Substitutions in a minibinder against a nuclear transport factor 2 family protein

An arginine on one strand of the target meets two helices of a 65-residue minibinder at once. That target is a nuclear transport factor 2 family protein from Alphaproteobacteria. Every complex here is a computed model, and every outcome is a prediction rather than a measurement.

Target sequence: MSTAYAELAQAMDLYFDGFYTGDVDTLKKVFHPDCHLISGTGGSLANDPMEAVYARVRGRAKPSEVGQRRYDHILSIDLAGPETALVTCRIGLEPRLYTDYLNFVKLDGQWRIVSKVYTWVPVAEAAGAHPVTTAQAAE

Starting binder: MYENFTLSELKGKEKKLELILESLEEFLKDKDMSKLRRKYAEKEYKFTKKVLKEVRRLKKEKEKQ

A model of the two together, with the target as the first chain:
Amino acid sequence: MSTAYAELAQAMDLYFDGFYTGDVDTLKKVFHPDCHLISGTGGSLANDPMEAVYARVRGRAKPSEVGQRRYDHILSIDLAGPETALVTCRIGLEPRLYTDYLNFVKLDGQWRIVSKVYTWVPVAEAAGAHPVTTAQAAE
Amino acid sequence: MYENFTLSELKGKEKKLELILESLEEFLKDKDMSKLRRKYAEKEYKFTKKVLKEVRRLKKEKEKQ
Repeated sequence: MSTAYAELAQAMDLYFDGFYTGDVDTLKKVFHPDCHLISGTGGSLANDPMEAVYARVRGRAKPSEVGQRRYDHILSIDLAGPETALVTCRIGLEPRLYTDYLNFVKLDGQWRIVSKVYTWVPVAEAAGAHPVTTAQAAE
Repeated sequence: MYENFTLSELKGKEKKLELILESLEEFLKDKDMSKLRRKYAEKEYKFTKKVLKEVRRLKKEKEKQ
């Protein structure tokens, strides 16, 4: 499949899986090195270059190690031209549920995120989202 | 890694990490969570607190400049 929408969906698989497994090498396939992650949650501007983002991904607990519930899905793909798109999505890192606005450009045949603006709410506000598995009870 | 952040960037990072810690503190109040999820959340909390301490140290250094 070679449509821009299919390509962007494949890029989003790398995004979702990279964060779920805490795999920086996977994330580097989809993030441009000059990308910044920007948020105004709580009324202060956070502005992180990719090196800081990768350091945090490497150092924090990995969702995949505990079989964390995945909330990941694409909300929209807005293709503005052959090399420019906005993808919006949900992604979970318990106890937080993020909504991300991802600006993509296509460079040398590859879609790259060049800016991420995001917000989050506690997952608890989405009541019933708690994982229900017998394996967690056997701990 | 944060040594190249401006004071403004450090202040923003400090607030972001504080909000993350608040979310984990609230999450850890759930006495019904599994031992595995609790251990995950405690590990995340300890790591985030360590990063916040470093960000605060650097912020204070730049405020003295």

The arginine is target Arg96. Each variant is made from the best design so far, called the reference, and compared with it.

The first variant combines E9L, L24Y and R37I. On helix 1, binder Glu9 has no steady partner and Leu24 rests on target Pro95; on helix 2, Arg37 pairs with target Glu94. Predicted binding is far weaker. No reliable pose emerges, so the loss of the salt bridge is only one possible cause.

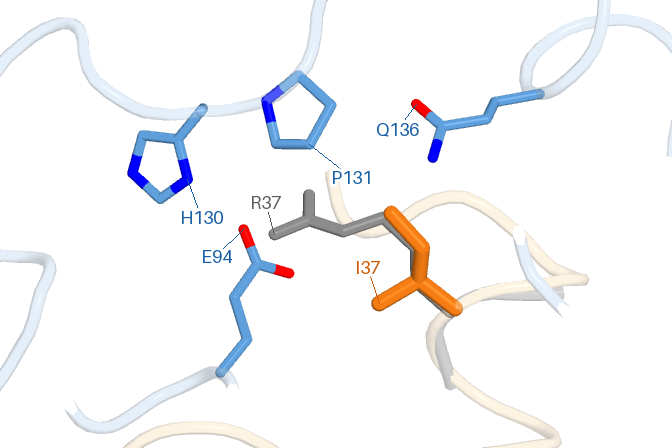
R37I laid onto the reference pose, with the old side chain gray, the new one orange, and target Glu94, His130, Pro131 and Gln136 blue. Here and below, any dashes link polar atoms that lie close in one sampled model; only those that persist from model to model count as bonds in the text.

Next come F27E, F47M and T48A. Binder Phe27, on helix 1, touches target Pro95. On helix 2, Phe47 lies across target Arg56, Gly59 and Arg60, and binder Thr48 hydrogen-bonds to that Arg56. The variant comes out far behind in the prediction. It cannot be placed with confidence, perhaps because two aromatic surfaces disappear together.

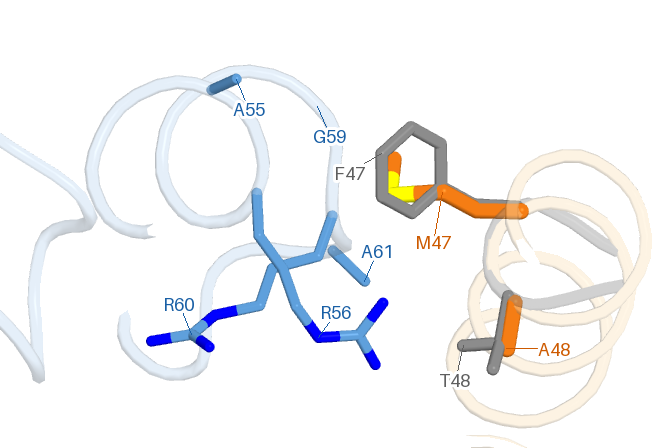
F47M and T48A laid onto the reference pose, near target Arg56, Gly59 and Arg60.

M1Y and F27W enlarge the binder's first residue, which touches target Glu51, Ala52 and Ala55, and its ring on target Pro95. The result is expected to be a weaker binder. Trp27 adds target Glu94, while Tyr1 keeps only target Ala55, a loss that may outweigh the gain.

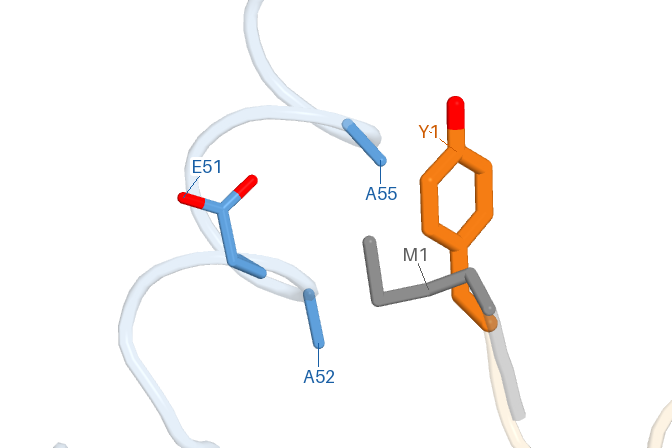
M1Y beside target Glu51, Ala52 and Ala55.

K13D, K15E and Y40H involve both helices. Binder Lys13 pairs with target Asp48, Lys15 touches target Ser44, and Tyr40 nestles against the target's Ala61 to Gln68 stretch, hydrogen-bonding to Gln68. The combination is computed to be highly unfavorable. Its pose is uncertain, but an acid facing Asp48 and a smaller ring are both plausible liabilities.

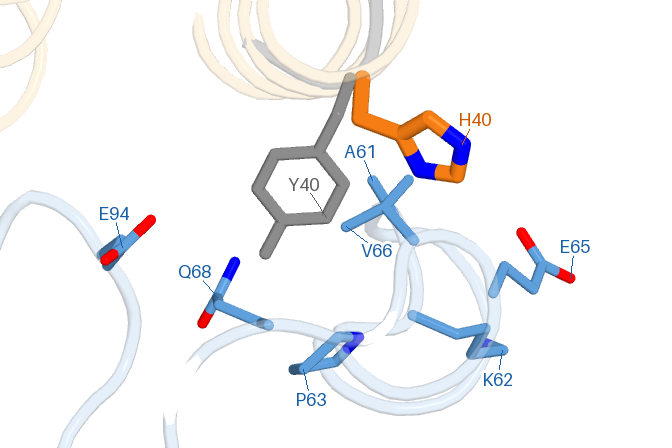
Y40H laid onto the reference pose, near target Ala61, Pro63, Val66 and Gln68.

S23L replaces a helix 1 serine that hydrogen-bonds to target Arg96 and touches target Trp120. Predicted binding is weaker. Leucine reaches the target's Pro95, Trp120 and Pro122, but this apparently does not repay the lost hydrogen bond and two salt bridges lost elsewhere.

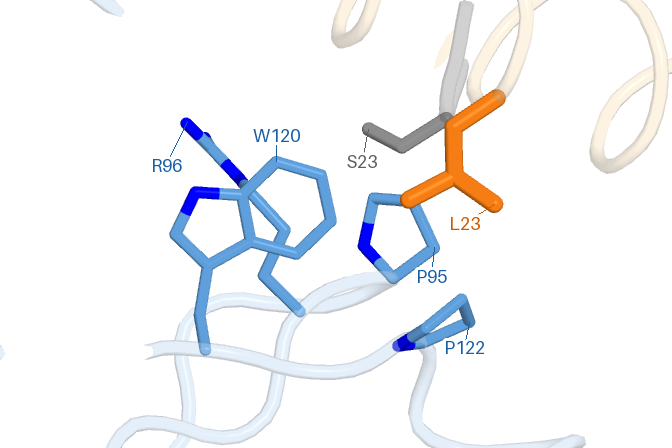
S23L among target Pro95, Arg96, Trp120 and Pro122.

M1K alone changes the methionine lying against target Glu51, Ala52 and Ala55. It falls far behind in the prediction, with no dependable pose. The two alanines may suit a nonpolar neighbor better than a charged one.

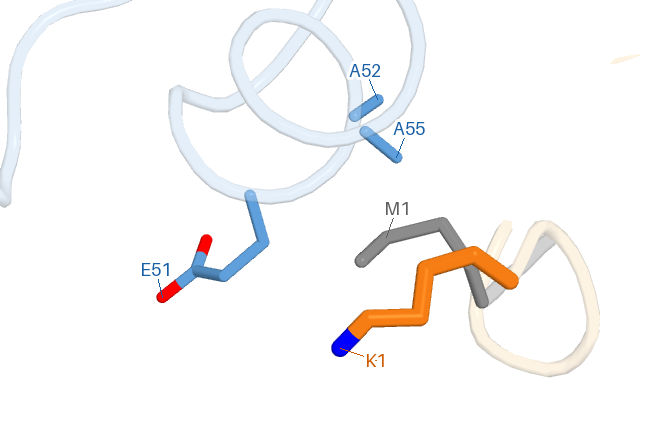
M1K laid onto the reference pose, beside target Glu51, Ala52 and Ala55.

K16E reverses a charge on helix 1, where the lysine touches target Ala46, pairs with target Asp48 and hydrogen-bonds to target Tyr118. Predicted binding is stronger, and this becomes the reference. Glutamate keeps Ala46 and the Tyr118 bond, although the Asp48 pairing and two polar links to target Arg56 go. The contacts do not readily explain the gain; an acid may simply sit better near the target's arginines.

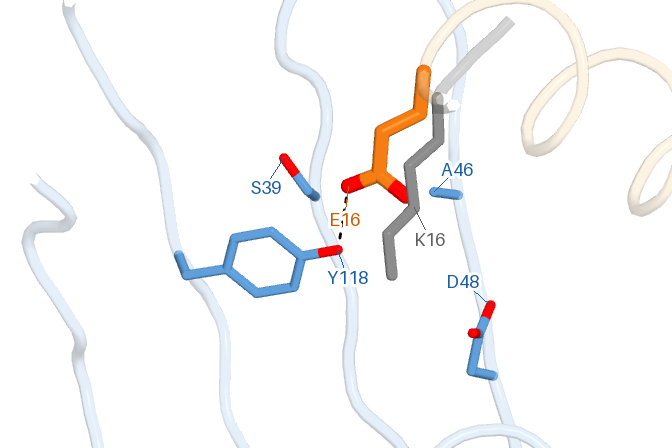
K16E with target Ser39, Ala46, Asp48 and Tyr118.

K13R, I20Y and E44N follow. In the reference, binder Lys13 pairs with target Asp48, Ile20 leans on target Arg96, and Glu44 hydrogen-bonds to the backbone of target Ala61. The variant comes out ahead in the prediction, and all three substitutions are carried forward. Each keeps those contacts, and Tyr20 also covers target Pro95. Elsewhere, binder Glu16 trades its Tyr118 bond for a salt bridge with target Arg96, and binder Tyr2 bonds to target Arg56. These additions probably help, but no single substitution can be credited.

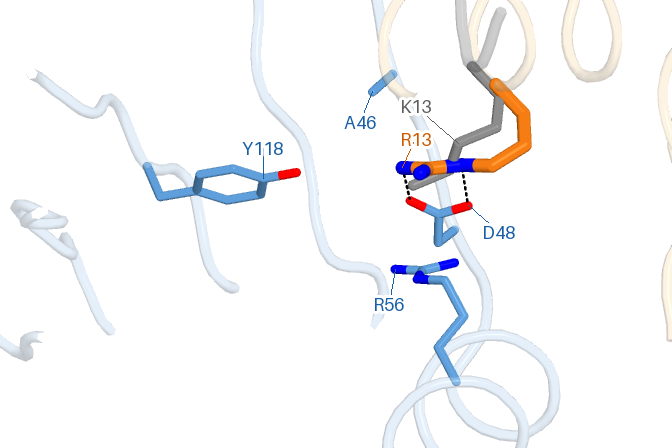
K13R with target Ala46, Asp48, Arg56 and Tyr118.

Y20F and F27L alter two helix 1 rings that share target Pro95; Tyr20 also touches target Arg96, and Phe27 target Glu94 and Val123. The pair is computed to be strongly unfavorable. Phe20 retains its partners, but Leu27 holds only Pro95, and binder Ser23 loses its bond to Arg96. Either the missing hydroxyl or the missing ring could be responsible.

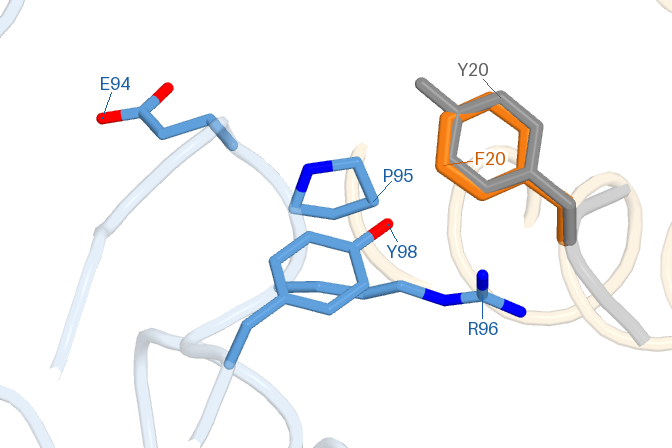
Y20F near target Glu94, Pro95, Arg96 and Tyr98.

L24I, K43F and N44K change the binder's leucine on target Pro95 and its two helix 2 residues on target Ala61. Predicted binding is much weaker. Ile24 keeps its contact, Phe43 only grazes the target loop, and Lys44 bonds to the backbone of target Glu94 instead of Ala61. Binder Tyr40 also loses some packing, suggesting that helix 2 is less well seated.

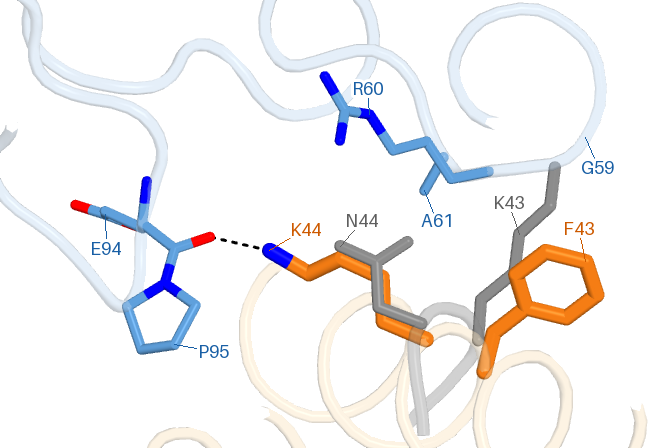
N44K and K43F near target Gly59, Arg60, Ala61 and Glu94.

F47H puts a smaller, more polar ring where phenylalanine spans target Arg56, Gly59 and Arg60. This is expected to be a weaker binder. Histidine gains a hydrogen bond to the Gly59 backbone but leaves Arg56, and binder Tyr2 loses its bond to that arginine. Covering Arg56 seems worth more than the new bond.

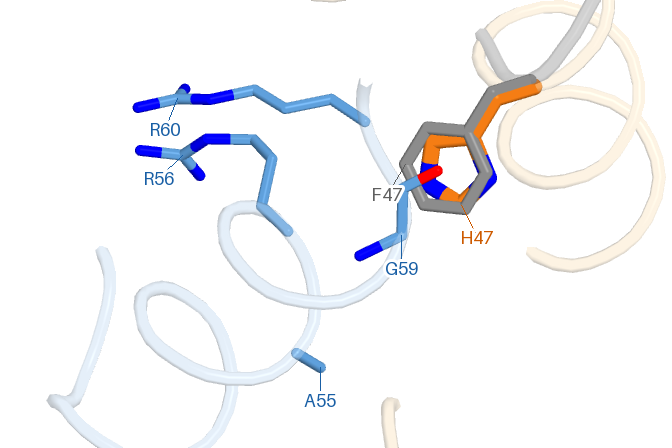
F47H with target Ala55, Arg56, Gly59 and Arg60.

E9Q and V51Q sit at the margins: binder Glu9 just brushes target Asn47, and Val51, on helix 2, has no consistent contact. The pair is computed to be favorable and gives the new reference. Gln9 lies against Asn47 and hydrogen-bonds to its backbone, while Gln51 reaches target Arg56. Either or both may help by widening the interface.

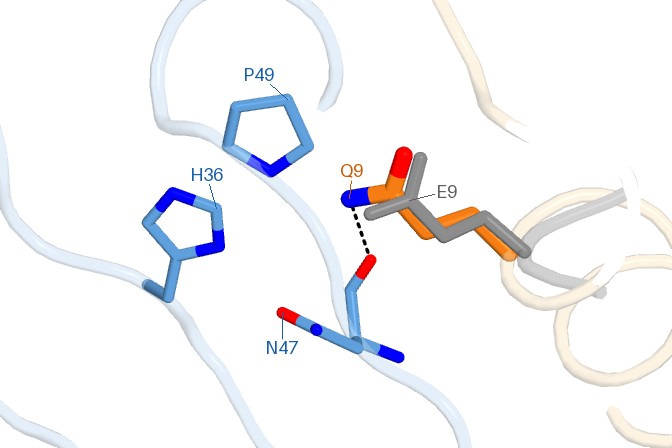
E9Q beside target His36, Asn47 and Pro49.

E16V and R37M replace the binder's salt-bridge partners for target Arg96 and Glu94, respectively. The variant lands far behind in the prediction. Val16 scarcely reaches target Ala46 and Arg96, and Met37 turns to target Val66 and Gln68. These contacts seem a poor exchange for two charge pairs.

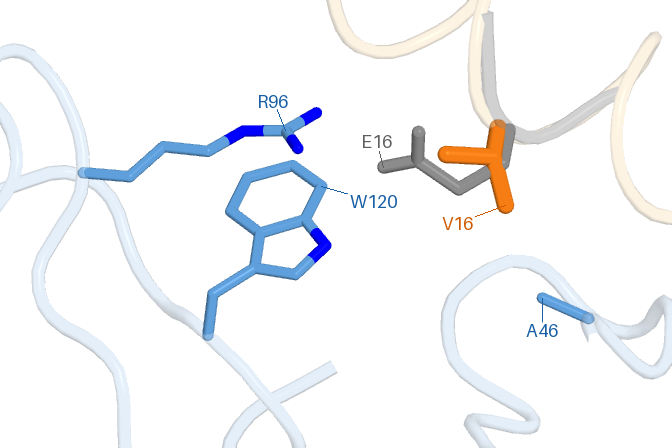
E16V near target Ala46, Arg96 and Trp120.

R13L replaces an arginine that pairs with target Asp48 but also lies near the like charge of target Arg56. Predicted binding is far weaker. Leucine hardly meets Asp48, binder Glu16 now sits close to that acid, and binder Gln9 loses target Asn47. Although Glu16 finds new polar partners, the positive charge at position 13 appears to hold this corner together.

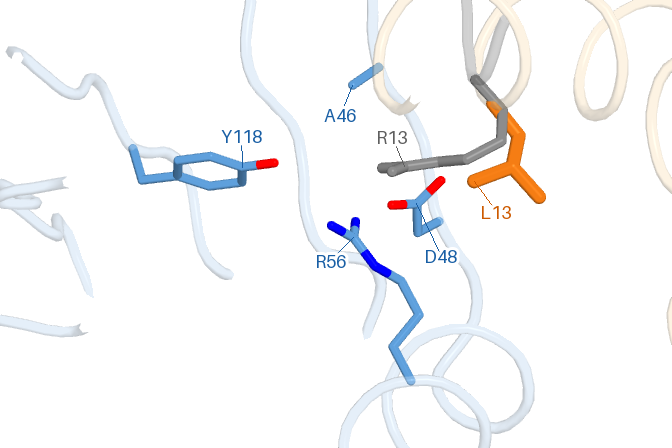
R13L with target Ala46, Asp48, Arg56 and Tyr118.

F27Y adds a hydroxyl to the ring resting on target Glu94 and Pro95. Predicted binding is essentially unchanged, and the reference keeps phenylalanine. Tyrosine preserves the packing and hydrogen-bonds to Glu94, a bond that may only offset the cost of shedding water.

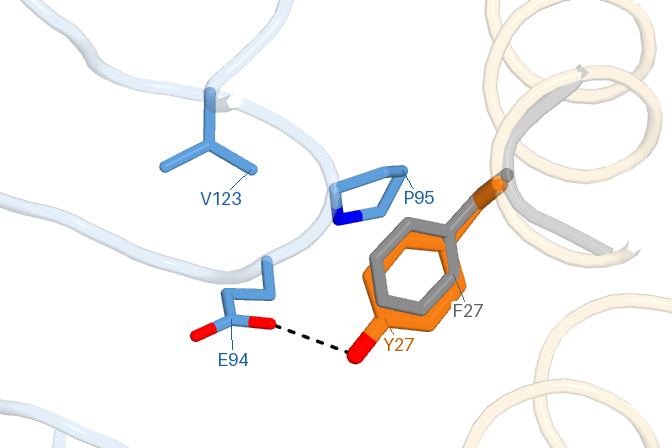
F27Y beside target Glu94, Pro95 and Val123.

N44W replaces the asparagine bonded to the backbone of target Ala61. It is computed to be very unfavorable. Tryptophan makes only glancing contact with the target's Arg60, Ala61, Leu93 and Glu94, and binder Lys43 comes away from Ala61. The indole is probably too bulky to settle where a short amide fits.

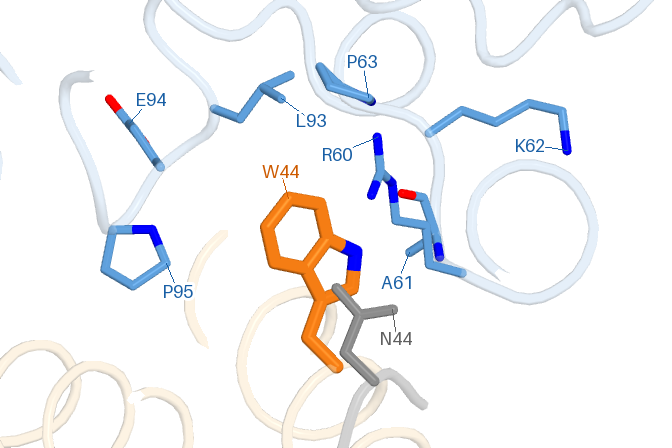
N44W among target Arg60, Ala61, Leu93 and Glu94.

F27L, N44I and F47Y change the binder's contacts with target Glu94 and Pro95, target Ala61, and target Arg56, Gly59 and Arg60, respectively. A much weaker binder is expected. Tyr47 keeps its packing and bonds to the backbone of target Ala55, but Leu27 loses Glu94 and Ile44 only skims Ala61. As in the earlier Leu27 variant, binder Ser23 loses its bond to target Arg96. Positions 27 and 44 look the likelier causes.

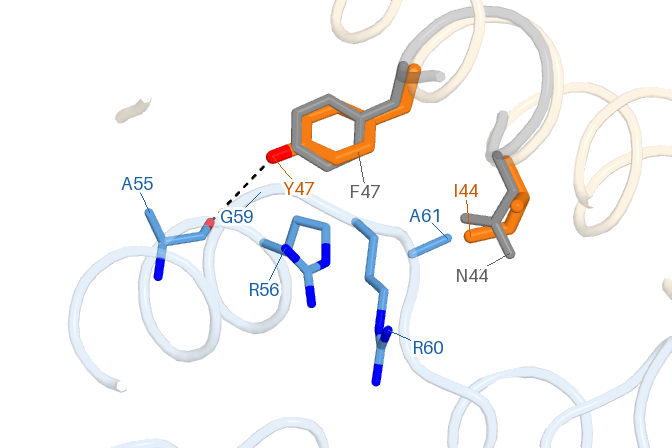
F47Y and N44I near target Ala55, Arg56, Arg60 and Ala61.

F5S and F47K replace two binder rings, one in the N-terminal loop against target Asp48, Pro49 and Ala52, the other across target Arg56, Gly59 and Arg60. The prediction puts this variant far behind. Ser5 makes no lasting contact and Lys47 misses Arg56. A new salt bridge from binder Lys43 to target Glu65 apparently cannot replace that packing.

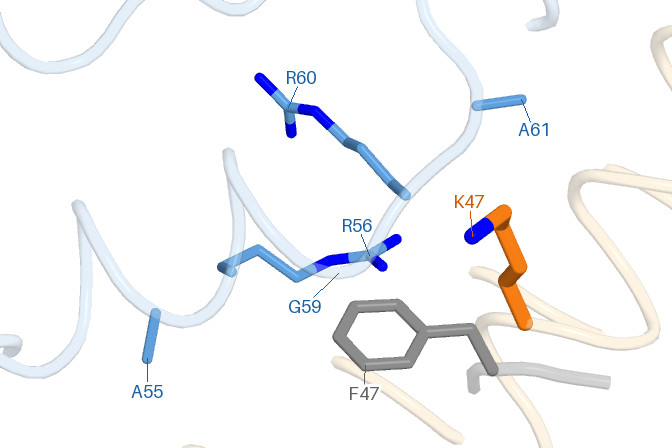
F47K with target Arg56, Gly59, Arg60 and Ala61.

The best design overall carries E9Q, K13R, K16E, I20Y, E44N and V51Q. Its interface is modeled with confidence, and its predicted binding is far stronger than that of the starting binder.

Final binder: MYENFTLSQLKGREKELELYLESLEEFLKDKDMSKLRRKYAEKNYKFTKKQLKEVRRLKKEKEKQ

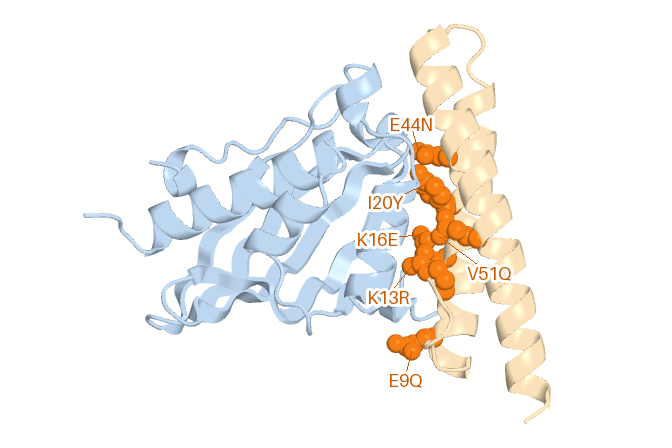
The final complex, with the target pale blue, the binder pale orange and the substituted side chains as orange spheres.

Against this target, the predictions favor locally matched charges: binder Arg13 for target Asp48, Glu16 for target Arg96 and, less certainly, Arg37 for target Glu94. They favor small polar side chains at binder positions 23 and 44, which hydrogen-bond to target Arg96 and the target Ala61 backbone. Glutamines at binder positions 9 and 51, tested only together, extend the edges.

The favored packing is largely aromatic. Binder Tyr20 and either phenylalanine or tyrosine at 27 lie on target Pro95, Tyr40 on the target's Ala61 to Gln68 stretch, Phe47 on target Arg56 and Phe5 on target Pro49, though much of this evidence comes from combined substitutions. The predictions argue against lysine in place of binder Met1, leucine at 13 or 23, tryptophan at 44 and histidine at 47, and more broadly against giving up a ring's packing for one new polar contact.